Designing a minibinder against pathogenesis-related protein 1

The target is pathogenesis-related protein 1 from Brassicales, a member of a family associated with plant defence. The sequence used here may cover just one domain.

Target sequence: MFHKVAIETLVLLLLINYLTQIDVSSAQYSQYPQSHEYPDSYLRPHNAARAAVKVKPLRWDFGIATVAQDYANHLASGPCSLEHSSGPYGENLAFGSGDMSAAQAVAMWVHEKSYYDFYSNSCHGPACGHYTQVVWRGSARLGCGKAKCNNGASIVVCNYDPAGNYIGARPY

The binder is a 79-residue miniprotein with the starting sequence: MKARSEPLTYFVEVPESMSDEEIKAIGGEAFIKMMGSSVTDLDEYDVKLTVVPPEHVPRPPAEGHKHVKISFDKKEPAQ

Predicted complex (target, then binder):
């Protein structure tokens, strides 16, 4: 009888301690700016576009995603504008004047397919080079990050390994 | 909401001895080709070359070659 009461009391104390640690940790993280999307928010629209042209899906790489997130933070805290990194990966950038989702950024890049002529491997619109990176057959790993600028704008960075858009090669 | 993505990157494997000017010319031709029917003045873009370290390329470069990342970043409009 007393064993049951002692166990229940211990379980309750452990639950309280667990909840208080979680609450403190959440408060600490909520003080930092976070413009964060789950990997599938980037992966799924990439891989839908790749499947449409019979190219193997990308896989998420958390190391590459850390690089992309750090660079997104750098651009957002500094110029709040698009400039390519000096990193070794293929790279797509997007800017939104408000809160731009991962899906919106990828959709904008994929929309360039409407200007892309596969037969001639040429572009009949403003740009196609973001789309060709999305569907680049030789690329295997994806990592992306998003950051919010002080003015409320969003920057999205996606990095690709191996890099695509090799001159003289076709995306698929 | 306004959205844009205009900066582009390209990659090339070239002889180690190739000059920056030659590499930029190759990149400029590719950039124009991928801009399609849009008339774009290359002088509107800052062109940056980055040699890709061998550990970051998917295959070892051919002997005497390097991989170069070519970035096109649109210049800030005059205020």
């Amino acid at each position: 009888m007393f064993h049951k009461v002692a166990i229940e009391t211990l379980v309750l104390l452990l639950l309280i301690n667990y909840l208080t640690q979680i609450d403190v940790s959440s408060a600490q993280y909520s003080q930092y700016p976070q413009s964060h999307e789950y990997p599938d928010s980037y992966l799924r629209p990439h891989n839908a576009a790749r499947a449409a042209v019979k190219v193997k899906p990308l896989r998420w790489d958390f190391g590459i995603a850390t690089v992309a997130q750090d660079y997104a933070n750098h651009l957002a805290s500094g110029p709040c504008s698009l400039e390519h990194s000096s990193g070794p990966y293929g790279e797509n950038l997007a800017f939104g004047s408000g809160d731009m989702s991962a899906a919106q950024a990828v959709a904008m890049w994929v929309h360039e397919k409407s200007y892309y002529d596969f037969y001639s491997n040429s572009c009949h619109g403003p740009a196609c080079g973001h789309y060709t990176q999305v569907v680049w057959r030789g690329s295997a790993r994806l990592g992306c990050g998003k950051a919010k600028c002080n003015n409320g704008a969003s920057i999205v960075v996606c990095n690709y390994d191996p890099a695509g858009n090799y001159i003289g090669a076709r995306p698929y | 909401m306004k959205a844009r993505s205009e900066p582009l990157t390209y990659f090339v494997e070239v002889p180690e001895s190739m000059s920056d000017e030659e590499i930029k010319a190759i990149g400029g031709e590719a950039f124009i080709k991928m801009m399609g029917s849009s008339v774009t003045d290359l002088d509107e873009y800052d062109v940056k070359l980055t040699v890709v370290p061998p550990e970051h390329v998917p295959r070892p470069p051919a002997e005497g070659h390097k991989h170069v990342k070519i970035s096109f970043d649109k210049k800030e409009p005059a205020q």

The site consists largely of target loops, around H84, S97, C128 and I167, together with strand residues such as L93 and F95 and helical residues such as M108 and H130. All structures and effects on binding described here are computed from predictions of the interface, and none is measured.

Each design is compared with the baseline, the best design up to that point. Target residues are labelled as such below, and all others belong to the binder.

K69M ranks worse than the starting design. On the third strand, K69 hydrogen-bonds to the backbone of target S85 and G87, whereas methionine only rests against target S86. The likely cost is the lysine's amino group, a good partner for the exposed carbonyls of a loop.

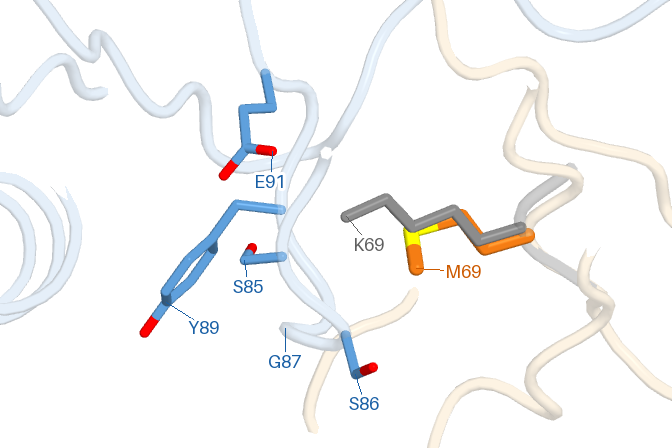
K69M beside target S85, S86 and G87, with the old side chain in gray, the new one in orange and target residues in blue. Dashes in these pictures mark polar contacts in a single prediction; some don't hold up in repeat predictions, and the text doesn't count them.

M35I/H56W is predicted to bind more weakly. Loop residue M35 lies against target P126 and A127, which the shorter, branched isoleucine only grazes, and neighbouring M34 loses its packing with target C128. Tryptophan at 56 meets target P88 as histidine does. The lost contacts point toward position 35, though neither substitution is tested alone.

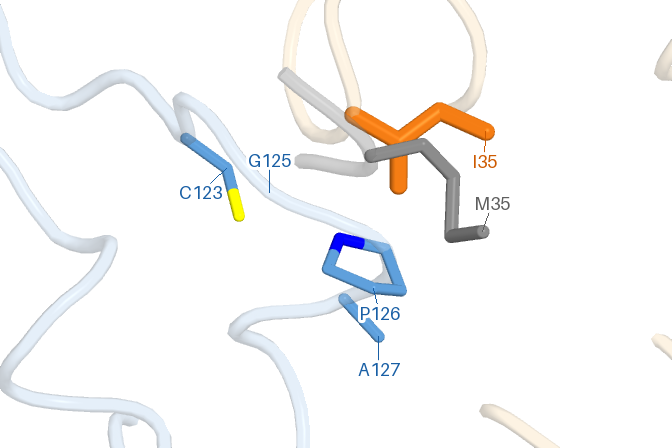
M35I near target C123, G125, P126 and A127.

With S5G/T9D/K33Q/K69I, the design ranks far worse. Glycine gives up the fit of loop residue S5 against target M108 and H130, Q33 in the helix leaves target S122, and I69 trades the lysine's hydrogen bonds for contact with target P88. On the first strand, D9 gains hydrogen bonds to target H84 and N165 but brings a negative charge near target E91. Several penalties probably add up.

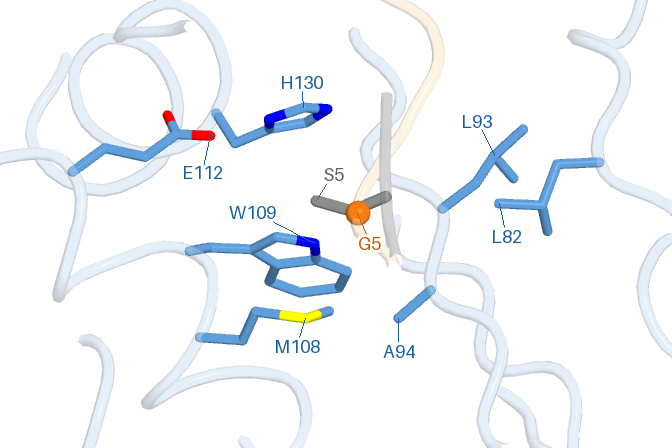
S5G among target L93, M108, W109 and H130.

M1Y/A3P/E6D/V12I ranks about level with the baseline and is not kept. Y1 covers less of the target loop from G96 to M100 than methionine does, and K2 loses its backbone pairing with target S97. P3 retains contact with target M108, D6 stays peripheral, and I12 settles against target I167. Small gains and losses may cancel.

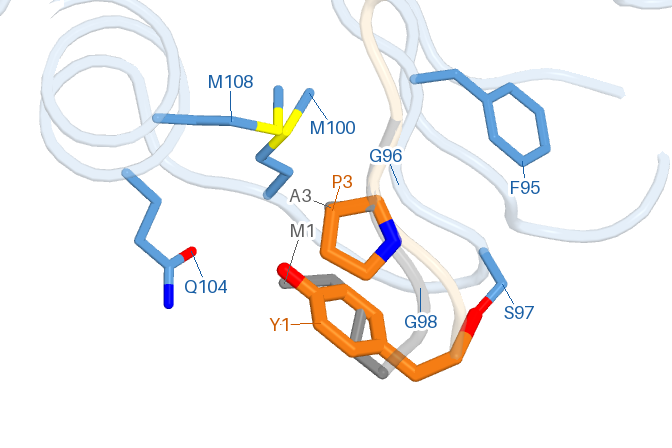
M1Y/A3P beside target G96, S97, M100 and M108.

P58L leaves predicted binding essentially unchanged, so proline stays. Either side chain at this loop position touches target P162, and leucine finds no new partner. M34 again loses its packing with target C128, which suggests that this loss alone does not explain the M35I/H56W result.

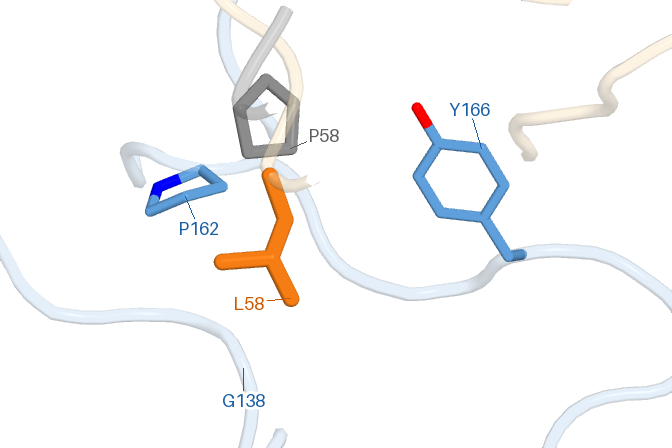
P58L next to target P162 and Y166.

R4M/T9K/S38Q/D73Y is predicted to bind far more weakly. Position 4 loses its backbone pairing and packing with target F95, while Y73 on the third strand lacks the aspartate's hydrogen bond to the backbone of target H84. P7 also loosens from target H84 and H130. K9 forms a salt bridge with target E91 and Q38 meets target P126, but these gains apparently cannot offset a disturbed N-terminal segment and the other losses.

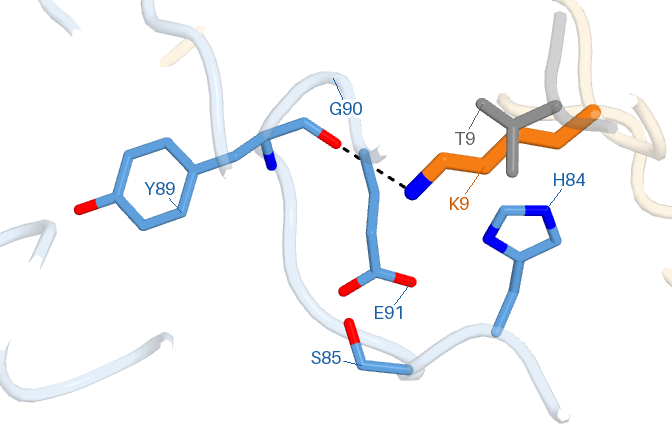
T9K near target H84, Y89, G90 and E91.

K33H/K69M ranks worse. H33 makes no lasting contact where lysine touches target S122, and M69 once more forfeits the hydrogen bonds to target S85 and G87. Since K69M alone does similar harm, there is no clear sign of an added cost from histidine.

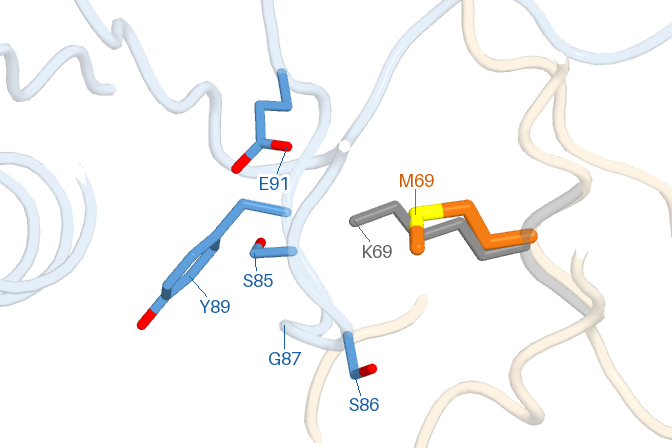
K69M beside target S85, S86 and G87.

Y10F ranks better and becomes the baseline. Without its hydroxyl, this first-strand ring stays against target I167 but no longer lies on target N165. Elsewhere, V12 gains contact with target I167 and K48 gains a hydrogen bond to target S86. This single substitution earns the credit, plausibly because a wholly nonpolar ring suits the neighbouring isoleucine.

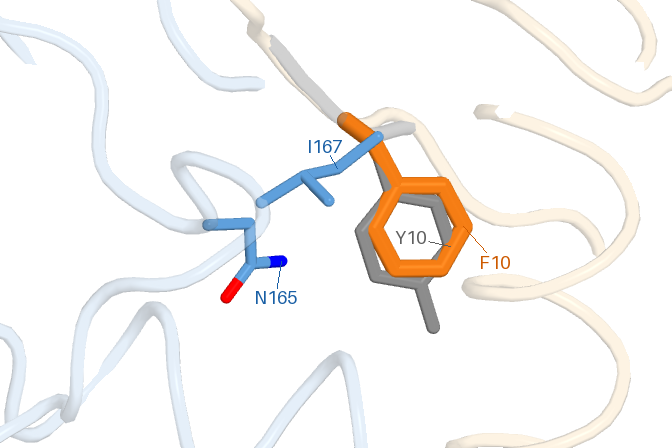
Y10F with target N165 and I167.

P7G/G36P is predicted to bind more tightly, and both loop substitutions are carried forward. G7 keeps a backbone hydrogen bond to target H130 while giving up the proline's contacts with target H84. P36 rests on target C123, which glycine only brushes, and T50 now meets target S86, although S38 lets go of target P126. Flexibility at 7 or rigidity and packing at 36 could be responsible, but the pair does not separate them.

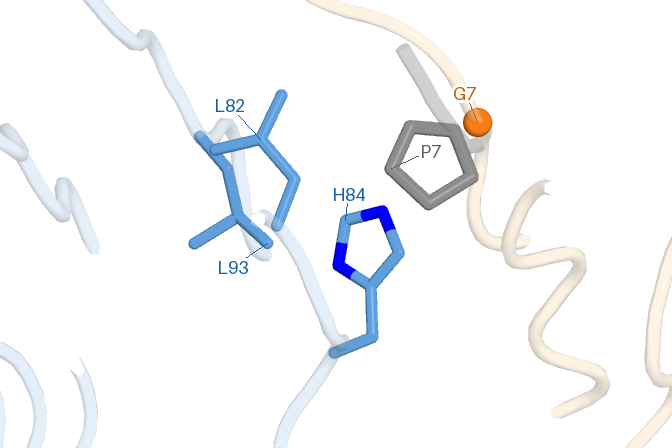
P7G near target L82, H84 and L93.

E6F/K48P makes little difference to the ranking and is dropped. Position 6 only skims target L82 with either side chain. Proline on the second strand removes the hydrogen bond from K48 to the backbone of target H84, while S38 regains bonds to target P126. The K48 bond seems either dispensable or compensated.

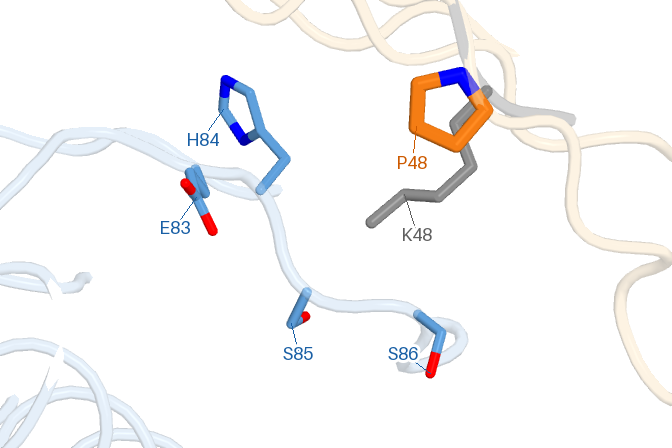
K48P beside target E83, H84, S85 and S86.

For R4M/S38Y, the ranking is again about the same and the baseline stands. M4 preserves both backbone pairing and packing with target F95, and Y38, like serine, hardly reaches target P126. Position 4 therefore appears not to need a charge, and R4M by itself is unlikely to explain the earlier large drop.

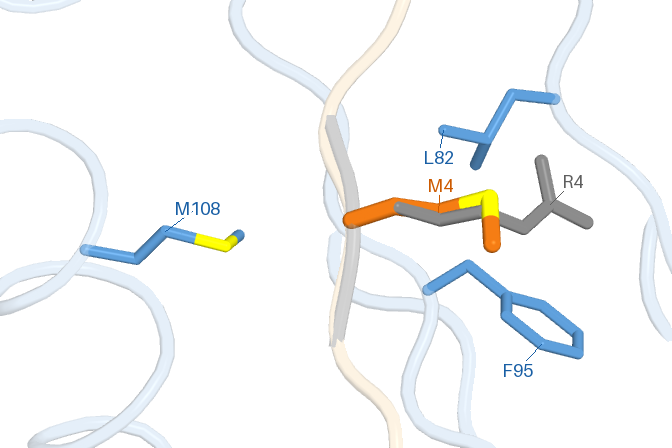
R4M among target L82, F95 and M108.

R4F/F31L/K33R/S71A ranks better, and all four substitutions enter the baseline. F4 keeps the backbone pairing with target F95 and lies against both that ring and target L82, a hydrophobic surface well suited to an aromatic side chain. R33 retains the lysine's hydrogen bond to the backbone of target N121, L31 has no stable target contact, and A71 only grazes target H84. F4 is the most visible explanation, but its contribution is not isolated.

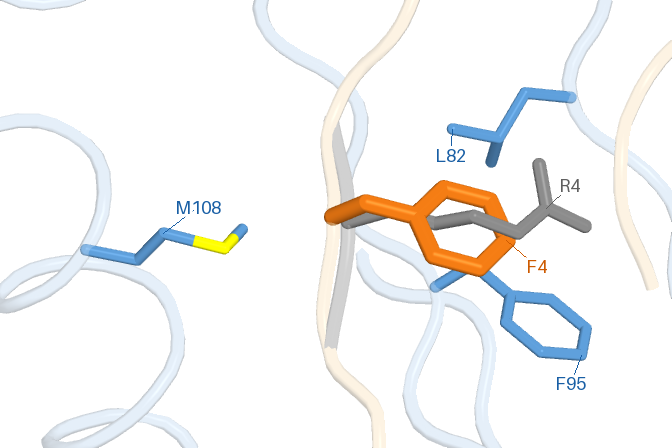
R4F among target L82, F95 and M108.

M1H/L8T/F11H/G27L ranks far worse. H1 largely loses the methionine's hold on the target loop around S97. H11 keeps the first strand's backbone pairing with target N165 and I167 but loses the phenylalanine's contacts with target P88, Y89 and G90. T8 adds hydrogen bonds to target E91, N92 and N165, L27 remains marginal, and F4 slips off target L82. The new polar contacts seem a poor exchange for the lost packing.

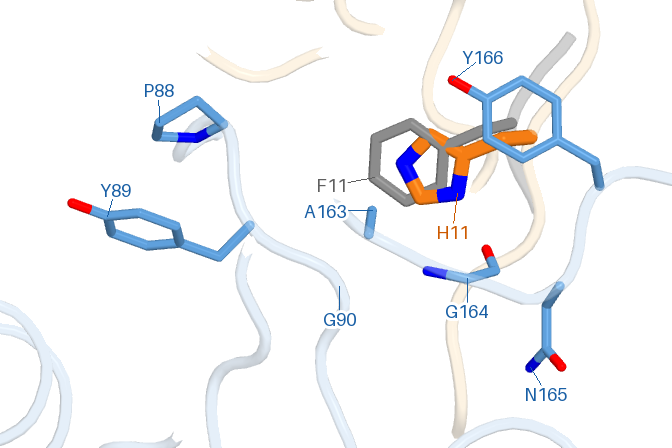
F11H near target P88, Y89, G90, A163 and Y166.

K2R/F4Y/F11L/P77E is predicted to bind about as well as the baseline and is not adopted. R2 preserves the backbone bonds to target S97, Y4 still spans target L82 and F95, and E77 leaves target S81. L11 keeps its backbone pairing, although its packing shrinks to target Y166. Leucine thus sheds the contacts that histidine does, so their loss alone cannot readily explain the previous design. The polarity of histidine or its companion substitutions may matter more.

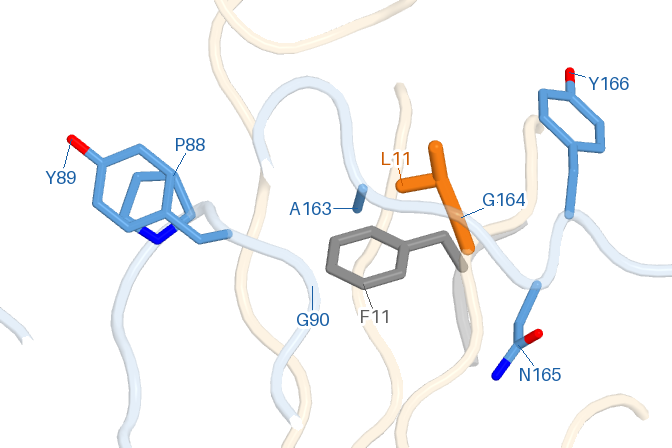
F11L near target P88, Y89, G90, A163 and Y166.

Predicted binding is far weaker with M1V/V12M/H67M/F72L. V1 has no lasting target contact, and M67 on the third strand touches target Y166 without the histidine's hydrogen bond. M12 gains contact with target I167, and L72 stays peripheral. In the helix, I26 separates from target I167 and M34 loses its backbone bond and packing with target C128. The damage is too widespread to assign to one substitution.

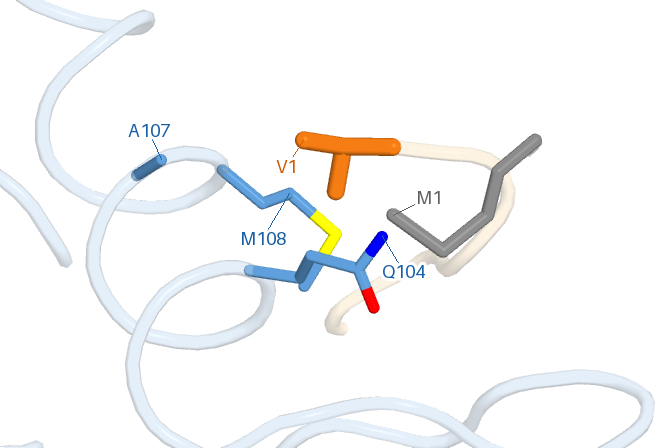
M1V near target Q104, A107 and M108, with the old binder laid onto the new pose.

A3I/Q79V ranks on a par with the baseline, which is retained. I3 reaches target M100, Q104 and M108 more fully than alanine, while the C-terminal residue remains loosely placed near target S81. S5 exchanges a hydrogen bond to target W109 for one to target H130. The contacts do not show why the added packing brings no gain.

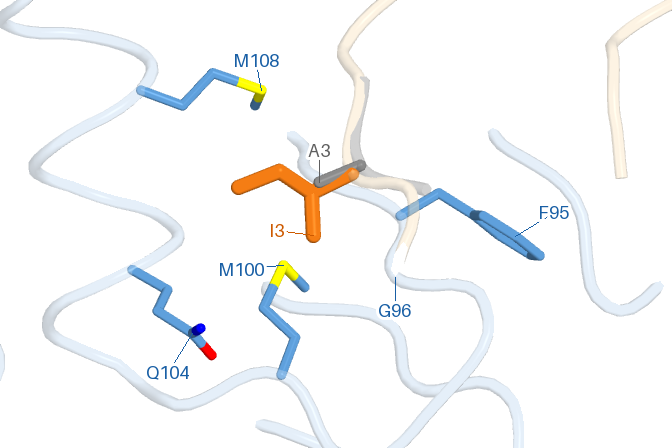
A3I among target M100, Q104 and M108.

M1F/S5R/R33Y/M35E ranks worse. R5 forms a salt bridge with target E112 but sacrifices the serine's hydrogen bonds to target L93 and W109, and adjacent F4 loses target L82. A long side chain may fit this spot less well than a small one. F1 still covers much of its target loop, Y33 shifts its hydrogen bond from target N121 to target S120, and E35 puts a charge against nonpolar target A127, another possible cost.

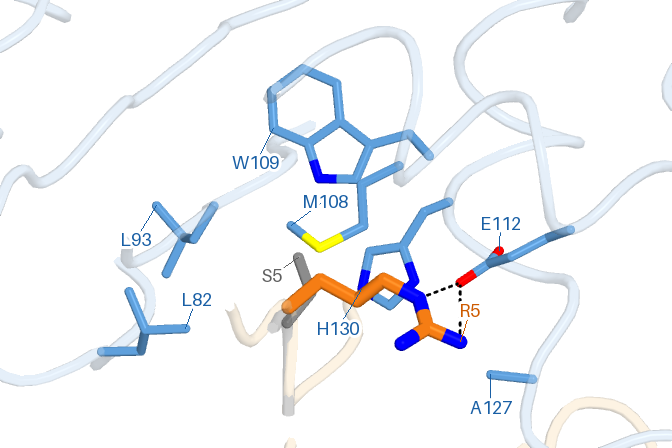
S5R among target L93, W109, E112 and H130.

K2E/G7S/F10D/M34F is predicted to bind far more weakly. E2 keeps the backbone bonds to target S97, and S7 adds contact with target H84. D10 still touches target I167, but with a carboxylate that is costly to shield from water, and nearby T9 and F11 lose contacts with target N165 and P88, respectively. F34 stays on target Y116 and C128 while exchanging target T132 for target N121. The charge at 10 is a plausible cause, though unproven.

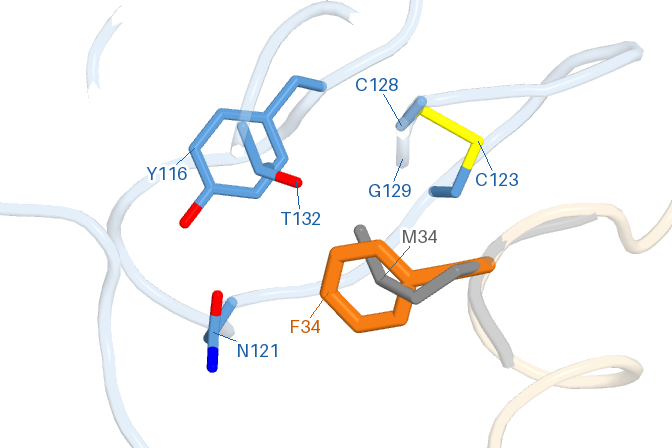
M34F near target Y116, N121, C128 and T132.

The best design overall carries R4F/P7G/Y10F/F31L/K33R/G36P/S71A. It ranks far better than the start, and its interface is predicted with confidence.

Final sequence: MKAFSEGLTFFVEVPESMSDEEIKAIGGEALIRMMPSSVTDLDEYDVKLTVVPPEHVPRPPAEGHKHVKIAFDKKEPAQ

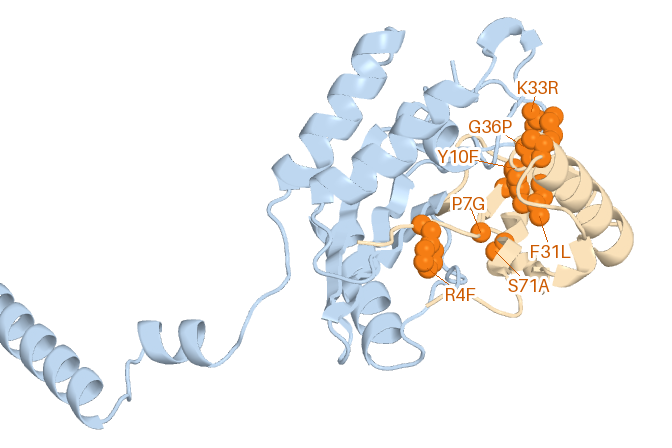
The final complex, with the target in pale blue, the binder in pale orange and side chains that differ from the start as orange spheres.

The predictions favor a binder whose N-terminal segment is held along the site by backbone hydrogen bonds: position 2 to target S97, 4 to target F95, 7 to target H130, 8 to target H84, and 11 to target N165 and I167. Nonpolar side chains complete that fit. Phenylalanine at 10 against target I167 has the most direct support. Combined substitutions suggest methionine at 1, an aromatic ring at 4, a small hydrogen-bonding residue at 5, and hydrophobic residues at 8 and 11, with glycine at 7 favored together with proline at 36.

Beyond that segment, the predictions favor lysine at 69 for the backbone of target S85 and G87. Less certainly, they favor methionines at 34 and 35 by target A127 and C128, histidine at 67 by target Y166, and aspartate at 73 by target H84. They argue against a nonpolar residue at 69 and, more tentatively, against acidic residues at 9 or 10. Extra bulk at the rim brings no evident benefit, and designs that gain a salt bridge while disturbing the N-terminal contacts are predicted to bind more weakly.